Designing a minibinder against an EF-hand domain-containing protein

A tryptophan sits in a loop of this EF-hand domain-containing protein, with lysines close by. Together with the start of the chain and a short helix, it forms the site for a 69-residue minibinder.

Target sequence: MILKSFKIKSNQKFVERLLKARTAAVSRKKIKSVGVILYLDEFADFEAFRVFFTSIDIRDNRVKIVAYSELDRDNEQLWDTFFNAKDFGWKGKLNRQELQEFVDSEFDLLISYYKSDILELNNMTAQSRANFKVGIADYDQRMYDLIIDVAPKDFNIFAVELKKYLNVLNKI

Starting binder: MINEKELDKKIYQALKELYAKTGDKEKAAEILRKRLEEAAKKYPEDYSLDGESYEDFFDFMLEEIEEEQ

Co-folded model of the target and the binder:
Amino acid sequence: MILKSFKIKSNQKFVERLLKARTAAVSRKKIKSVGVILYLDEFADFEAFRVFFTSIDIRDNRVKIVAYSELDRDNEQLWDTFFNAKDFGWKGKLNRQELQEFVDSEFDLLISYYKSDILELNNMTAQSRANFKVGIADYDQRMYDLIIDVAPKDFNIFAVELKKYLNVLNKI
Amino acid sequence: MINEKELDKKIYQALKELYAKTGDKEKAAEILRKRLEEAAKKYPEDYSLDGESYEDFFDFMLEEIEEEQ
């Protein structure tokens, strides 16, 4: 396919523009709704997140998880939305309504639970209208309000640290 | 199969040269579009757009050329 490198560049510039314009979240609003962005090659335990949020009194129907894979996956079977590079157009366009609805949702909390510097994942994080953004990667600190620097396999450590920070910030 | 990154660079350079010669964005884009469509007839594996639009490409690339000026 010709023009792939320029399509990538158009999306890189789009993400950079969003990150340059981003302002820090300062709300003390309690967390009632959550979005989660996963990279399946790094972490695929959706239930771990749902169990954690239940333990801090966030209703399961207020948790939305989207998961990236380089492979096409069948979305018919699950509550969760899978996506890949084909779901992205030029200049940040999202070709699937489910992804557009995810980024347009004003979640109280977004968790970007991926370590790899992948344009499609960063695009979803940058476009998200969530009020408070938490990530585990530190390659671009403009993306997040809080970074919990753990390996993806160390979810138990992540959950303990996240709960601690949310309590200190009076968000749970 | 040719290197897709190198082909993309050559296509961008051709657009720059056509814009410089014509002084007209729409004319430059139309000339290059015709060349790419002819190339796709001869070498469909190398010049496939895989469902993408020439319009998105030209919109973005002409913006890039103007920013370089």
């Amino acid at each position: 396919m010709i023009l792939k490198s320029f399509k990538i560049k158009s999306n890189q510039k789009f993400v950079e523009r969003l990150l340059k314009a981003r302002t820090a979240a300062v709300s003390r609003k309690k967390i009632k709704s959550v979005g989660v962005i996963l990279y399946l090659d790094e972490f695929a335990d959706f239930e771990a997140f749902r169990v954690f949020f239940t333990s801090i009194d966030i209703r399961d129907n207020r948790v939305k998880i989207v998961a990236y894979s380089e492979l096409d996956r069948d979305n018919e079977q699950l509550w969760d939305t899978f996506f890949n590079a084909k779901d992205f157009g030029w200049k940040g366009k999202l070709n699937r309504q489910e992804l557009q609805e995810f980024v347009d949702s004003e979640f109280d909390l977004l968790i970007s639970y991926y370590k790899s510097d992948i344009l499609e994942l960063n695009n979803m994080t940058a476009q998200s209208r969530a009020n408070f953004k938490v990530g585990i990667a530190d390659y671009d600190q403009r993306m997040y309000d809080l970074i919990i620097d753990v390996a993806p396999k160390d979810f138990n450590i992540f959950a303990v640290e996240l709960k601690k920070y949310l309590n200190v910030l009076n968000k749970i | 199969m040719i290197n897709e990154k190198e082909l993309d660079k050559k296509i961008y350079q051709a657009l720059k040269e056509l814009y410089a010669k014509t002084g007209d964005k729409e004319k430059a884009a139309e000339i290059l579009r015709k060349r790419l469509e002819e190339a796709a007839k001869k070498y469909p594996e190398d010049y496939s757009l895989d469902g993408e639009s020439y319009e998105d490409f030209f919109d973005f690339m002409l913006e890039e050329i103007e920013e370089e000026q």

The tryptophan is the target's W90. In the starting design, the binder's third helix lies against it, while the first helix and a loop meet the target's M1, I2, L3 and F6. Every structure and binding outcome here is a computer prediction, and none has been measured. All replacements are in the binder, and each mutant is built on the running best, initially the starting design.

What happens with Y54->F and F60->E, both in the third helix? Y54 has no steady contact, whereas F60 rests against the target's F6, K9, S10, K13, W90 and K91. The predicted effect is negative. F54 reaches the target's L3 and E60 forms a salt bridge with K13, but position 60 lets go of F6 and K9. A glutamate probably cannot cover as much surface as the ring, though either replacement could be responsible.

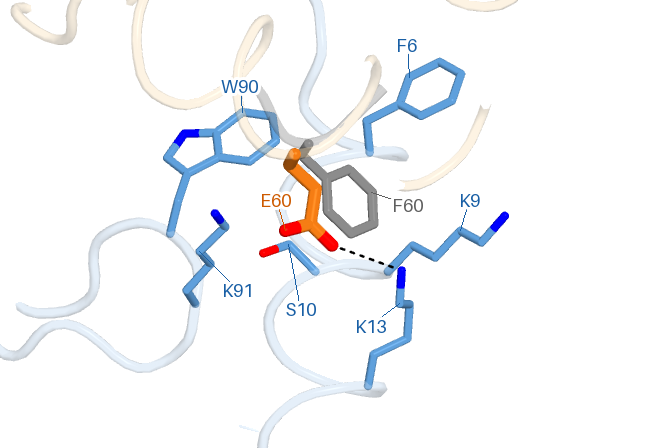
F60->E beside the target's F6, K9, S10, K13, W90 and K91, with the old side chain gray, the new one orange and target residues blue. Here and below, any dashes link polar atoms that lie close in one sampled model; the text counts only contacts that most of the models share.

How does D56->L fare, at a third-helix aspartate that lies against the target's W90? It is predicted to be very harmful. The mutant has no reliable modelled placement on the target, so there are no new contacts to read. Leucine might seem a natural neighbor for tryptophan, but the target's K93 is also near, and the spot may prefer a short, charged side chain.

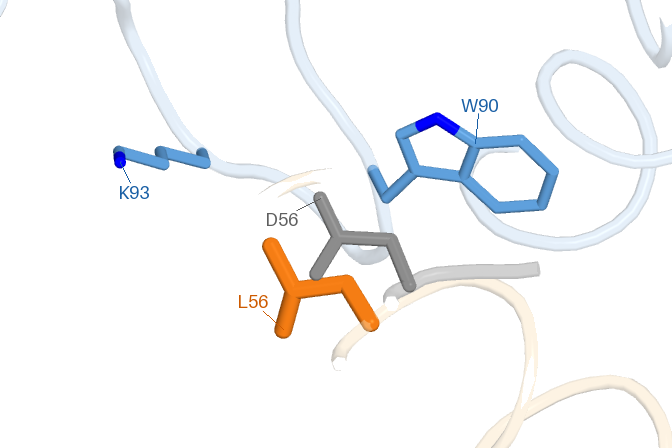
D56->L with the target's W90 and K93.

What about F57->I with E64->L, in the same helix? F57 touches the target's L3 and W90, and E64 makes salt bridges with K9 and K13. Predicted affinity increases, and this mutant becomes the running best. I57 keeps both partners, L64 trades the salt bridges for contact with the target's F6, and the binder's D56 now pairs with K93. A closer nonpolar fit may outweigh exposed charge pairs, but the credit belongs to the two replacements together.

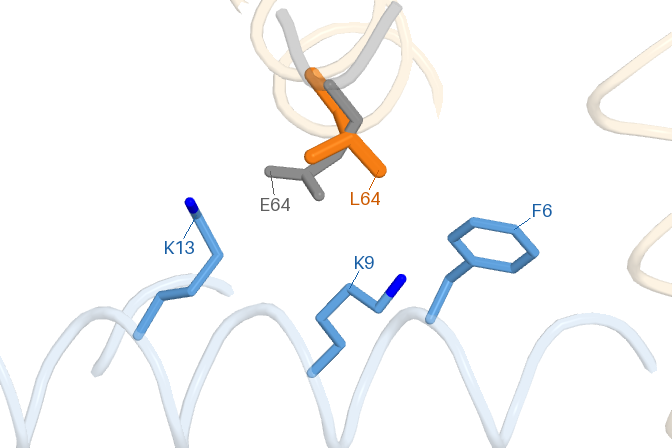
E64->L with the target's F6, K9 and K13.

One helical turn from position 57, M61 now touches only the target's L3. What does M61->L do? It is predicted to be helpful and is carried forward. L61 contacts both L3 and F6, so the branched, less flexible leucine probably fills the space between these hydrophobic residues better.

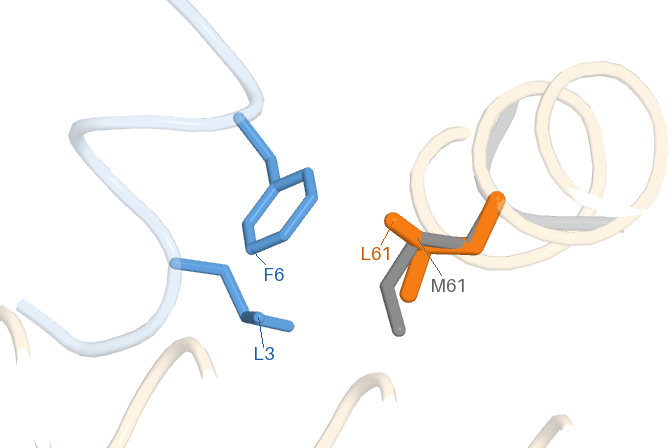
M61->L with the target's L3 and F6.

How does the interface respond to I57->D, where isoleucine lies against the target's L3 and W90? Predicted affinity decreases sharply. D57 still touches both and even hydrogen-bonds to W90, while the binder's E52 loses its own hydrogen bond to that residue. The likely cost is stripping water from a charged group in hydrophobic surroundings, which a hydrogen bond may not repay.

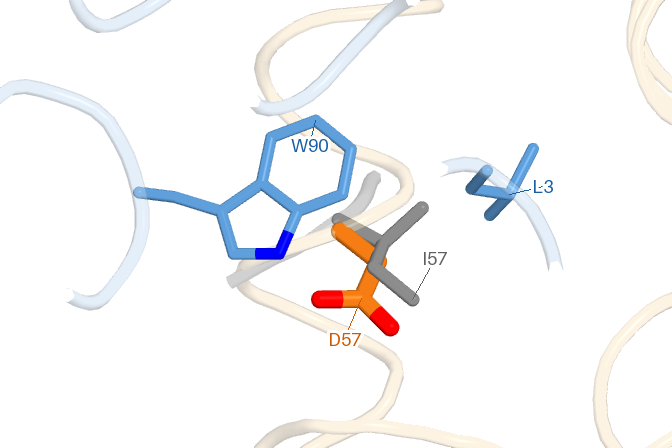
I57->D with the target's L3 and W90.

What if I57->F and L61->M restore two starting residues? Between them, I57 and L61 cover the target's L3, F6 and W90. The mutant underperforms badly in silico. F57 keeps L3 and W90, but M61 touches only F6, and salt bridges from the binder's D56 to K93 and E63 to R17 disappear. Since L64 is still present, it appears insufficient without the branched pair at 57 and 61.

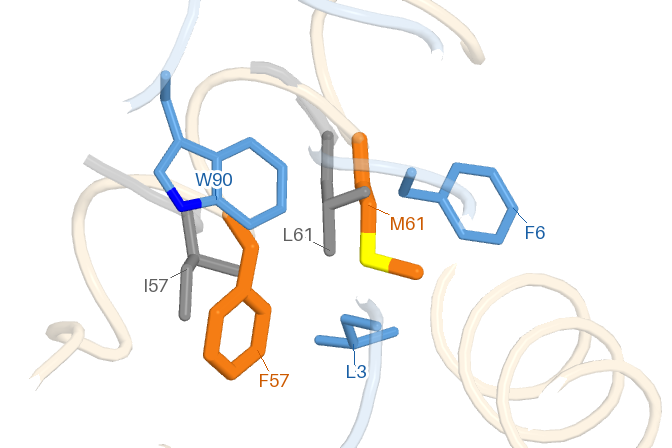
I57->F and L61->M with the target's L3, F6 and W90.

Where do S48->W and I57->M lead? S48, in the binder's loop, makes a backbone-to-backbone hydrogen bond with the target's I2, and I57 touches L3 and W90. The pair is predicted to be harmless but no better, so the running best stands. W48 keeps the hydrogen bond and adds contact with the target's M1, while M57 keeps both partners. A backbone bond can survive a change of side chain, and methionine plausibly supplies the nonpolar surface that position 57 needs.

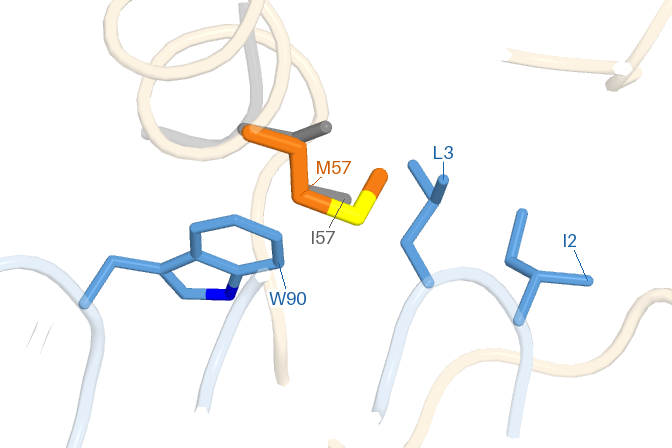
I57->M with the target's I2, L3 and W90.

Near the end of the third helix, E67 forms a salt bridge with the target's K13. What comes of E67->D? Predicted affinity is essentially unchanged, and the replacement is not kept. The shorter D67 has no lasting contact with the target, which suggests that this peripheral bridge contributes little.

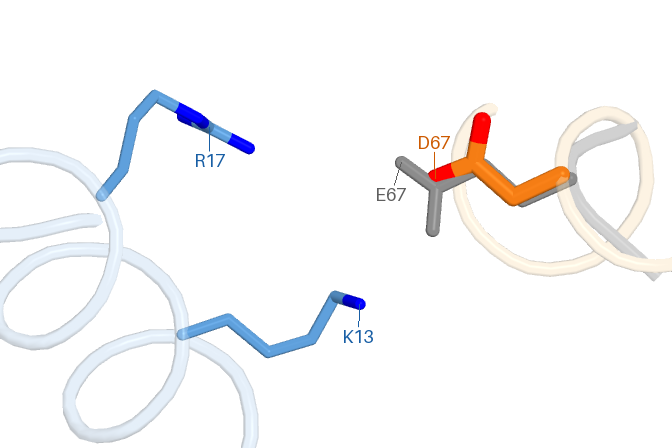
E67->D with the target's K13 and R17.

How do D50->G and E52->D play out in the loop? D50 touches the target's M1. E52 lies against M1 and K7, with a salt bridge to K7 and a hydrogen bond to W90. The mutant outperforms the running best in silico and takes its place. G50 only grazes M1, while D52 keeps both polar bonds and also rests against W90. Glycine may let the loop settle, or the shorter acid may hold it closer, but the two effects cannot be separated.

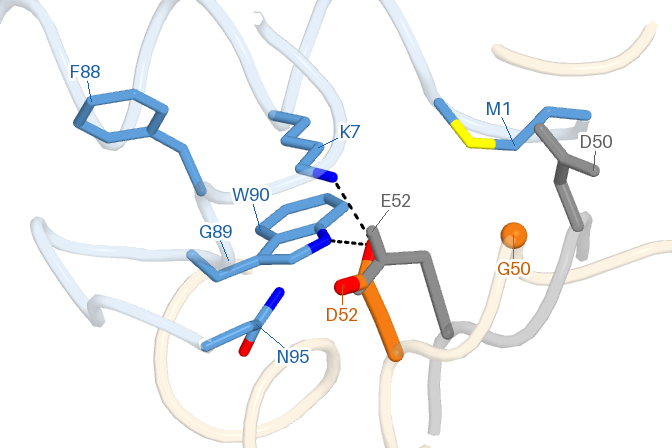
E52->D and D50->G with the target's M1, K7, F88, G89, W90 and N95.

What is the effect of D46->N with I57->Q? D46, in the loop, just brushes the target's I2, and I57 now rests mainly on W90. The predicted effect is negative. N46 remains marginal, Q57 touches L3 and W90, and the binder's L36 loses contact with I2. A polar group at 57 is the likelier cause, in keeping with the aspartate result, although this mutant does not isolate it.

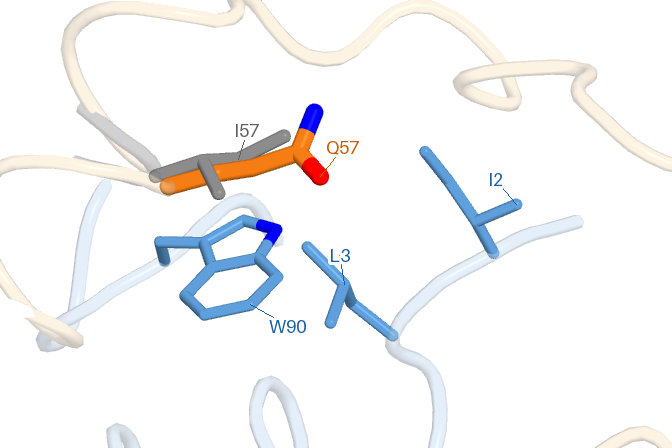
I57->Q with the target's I2, L3 and W90.

L36, in the second helix, touches the target's I2, and D56 pairs with K93. What follows from L36->Y and D56->E? Predicted affinity decreases steeply. Y36 still meets I2 and E56 still bridges to K93, while the binder's D8 loses a hydrogen bond to the backbone of the target's K4. These modest changes hardly explain the drop. Both replacements add bulk, and the leucine result also hints that position 56 prefers aspartate.

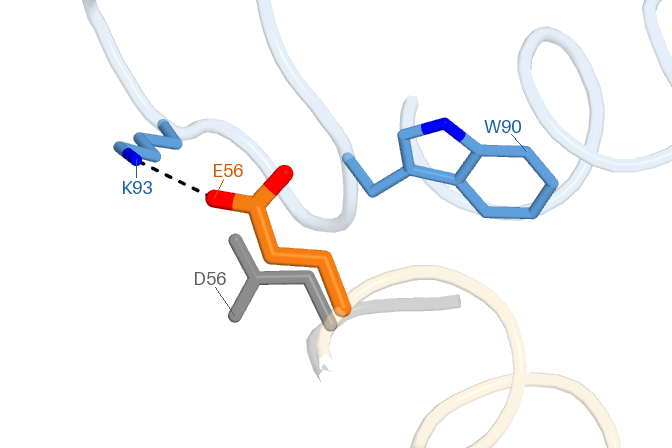
D56->E with the target's W90 and K93.

What happens when I11->T accompanies E67->D? I11, in the first helix, contacts the target's I2 and L3, and E67 pairs with K13. The predicted effect is neutral, and neither is adopted. T11 keeps both contacts, D67 again loses the bridge, and the binder's L36 and L49 slip off I2. Since E67->D alone made little difference, threonine seems tolerated at 11.

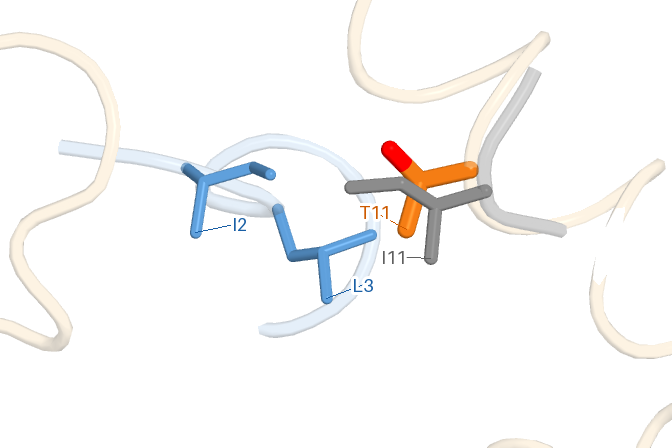
I11->T with the target's I2 and L3.

How does the first helix take I11->V with Y12->L? I11 touches the target's I2 and L3, and Y12 lies on F6. This mutant underperforms in silico. V11 retains only L3 and L12 still meets F6, while the binder's L61 loses L3 and L64 loses K9. Threonine is about the size of valine and was tolerated, so losing the aromatic ring at 12 may matter more, though that is not tested alone.

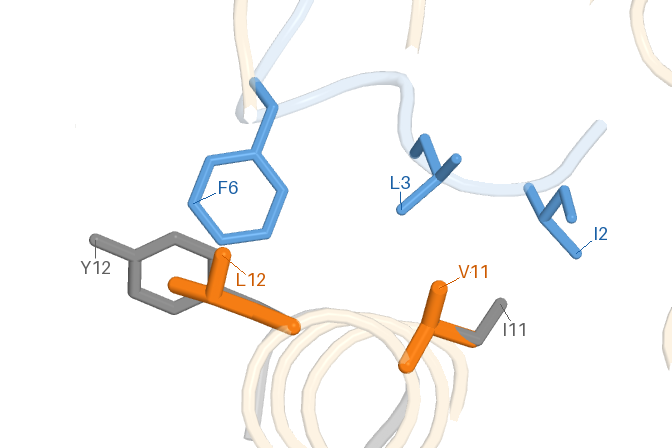
I11->V and Y12->L with the target's I2, L3 and F6.

What does Y47->F do, at a loop tyrosine that scarcely reaches the target's I2? It is predicted to be harmful. F47 makes fuller contact with I2, and the binder's F60 gains contact with F6, so the contacts do not account for the result. The hydroxyl may help support the binder's loop.

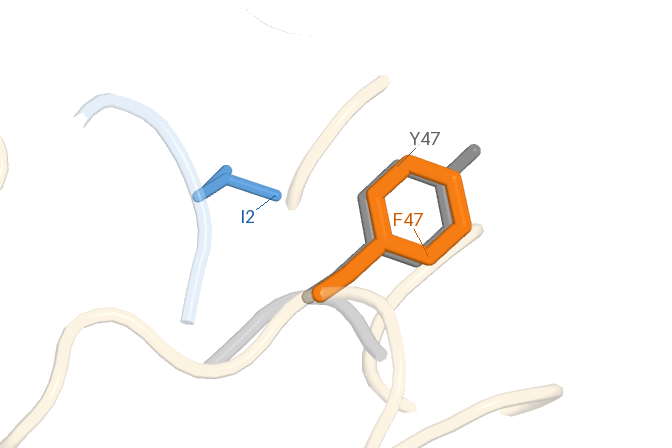
Y47->F with the target's I2.

What about D8->N with I11->M, in the first helix? D8 hydrogen-bonds to the backbone of the target's L3 and K4 and touches L3 and F6, while I11 contacts I2 and L3. The predicted effect is strongly negative. N8 keeps the bond to L3 and gains one to S5 but loses K4, and M11 keeps both partners. Aspartate is well suited to the exposed backbone NH groups at the start of a helix, and a neutral amide probably caps them less well, though methionine may share the blame.

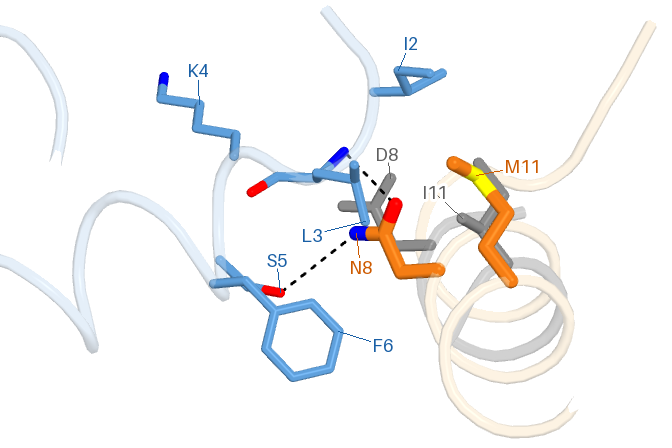
D8->N and I11->M with the target's I2, L3, K4, S5 and F6.

The best design overall carries D50->G, E52->D, F57->I, M61->L and E64->L. Its interface is modelled with confidence, and its predicted binding is far better than that of the starting design.

Final binder: MINEKELDKKIYQALKELYAKTGDKEKAAEILRKRLEEAAKKYPEDYSLGGDSYEDIFDFLLELIEEEQ

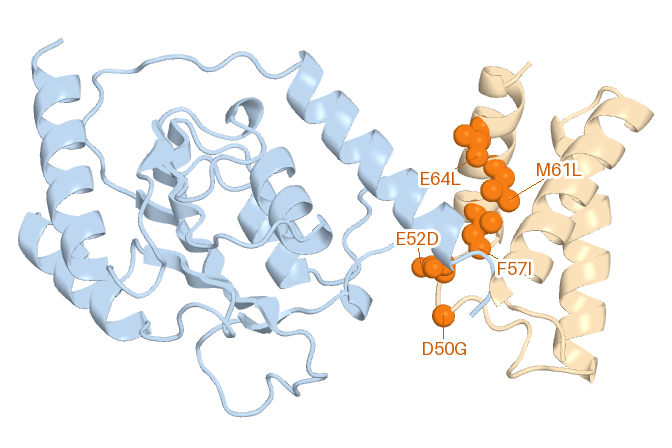
The whole final complex, with the target pale blue, the binder pale orange and the side chains that differ from the start as orange spheres.

The predictions favor a binder that covers the target's L3, F6 and W90 with well-fitted nonpolar side chains: isoleucine or perhaps methionine at binder position 57, leucine at 61 and, in that company, leucine at 64. They also favor keeping the binder's aromatic F60, Y12 and Y47, with I11, L36 and L49 around the target's I2.

Around this core, the favored polar contacts come from short acids: the binder's D8 at the backbone of the target's L3 and K4, D52 at K7 and W90 (with glycine at binder position 50), and D56 at K93. Position 48 appears to contribute through its backbone, and the salt bridge from 67 looks dispensable. The predictions argue against polar or charged residues at 57, larger side chains at 56, and removing the charge at 8 or the ring at 60, although several of these warnings rest on paired replacements.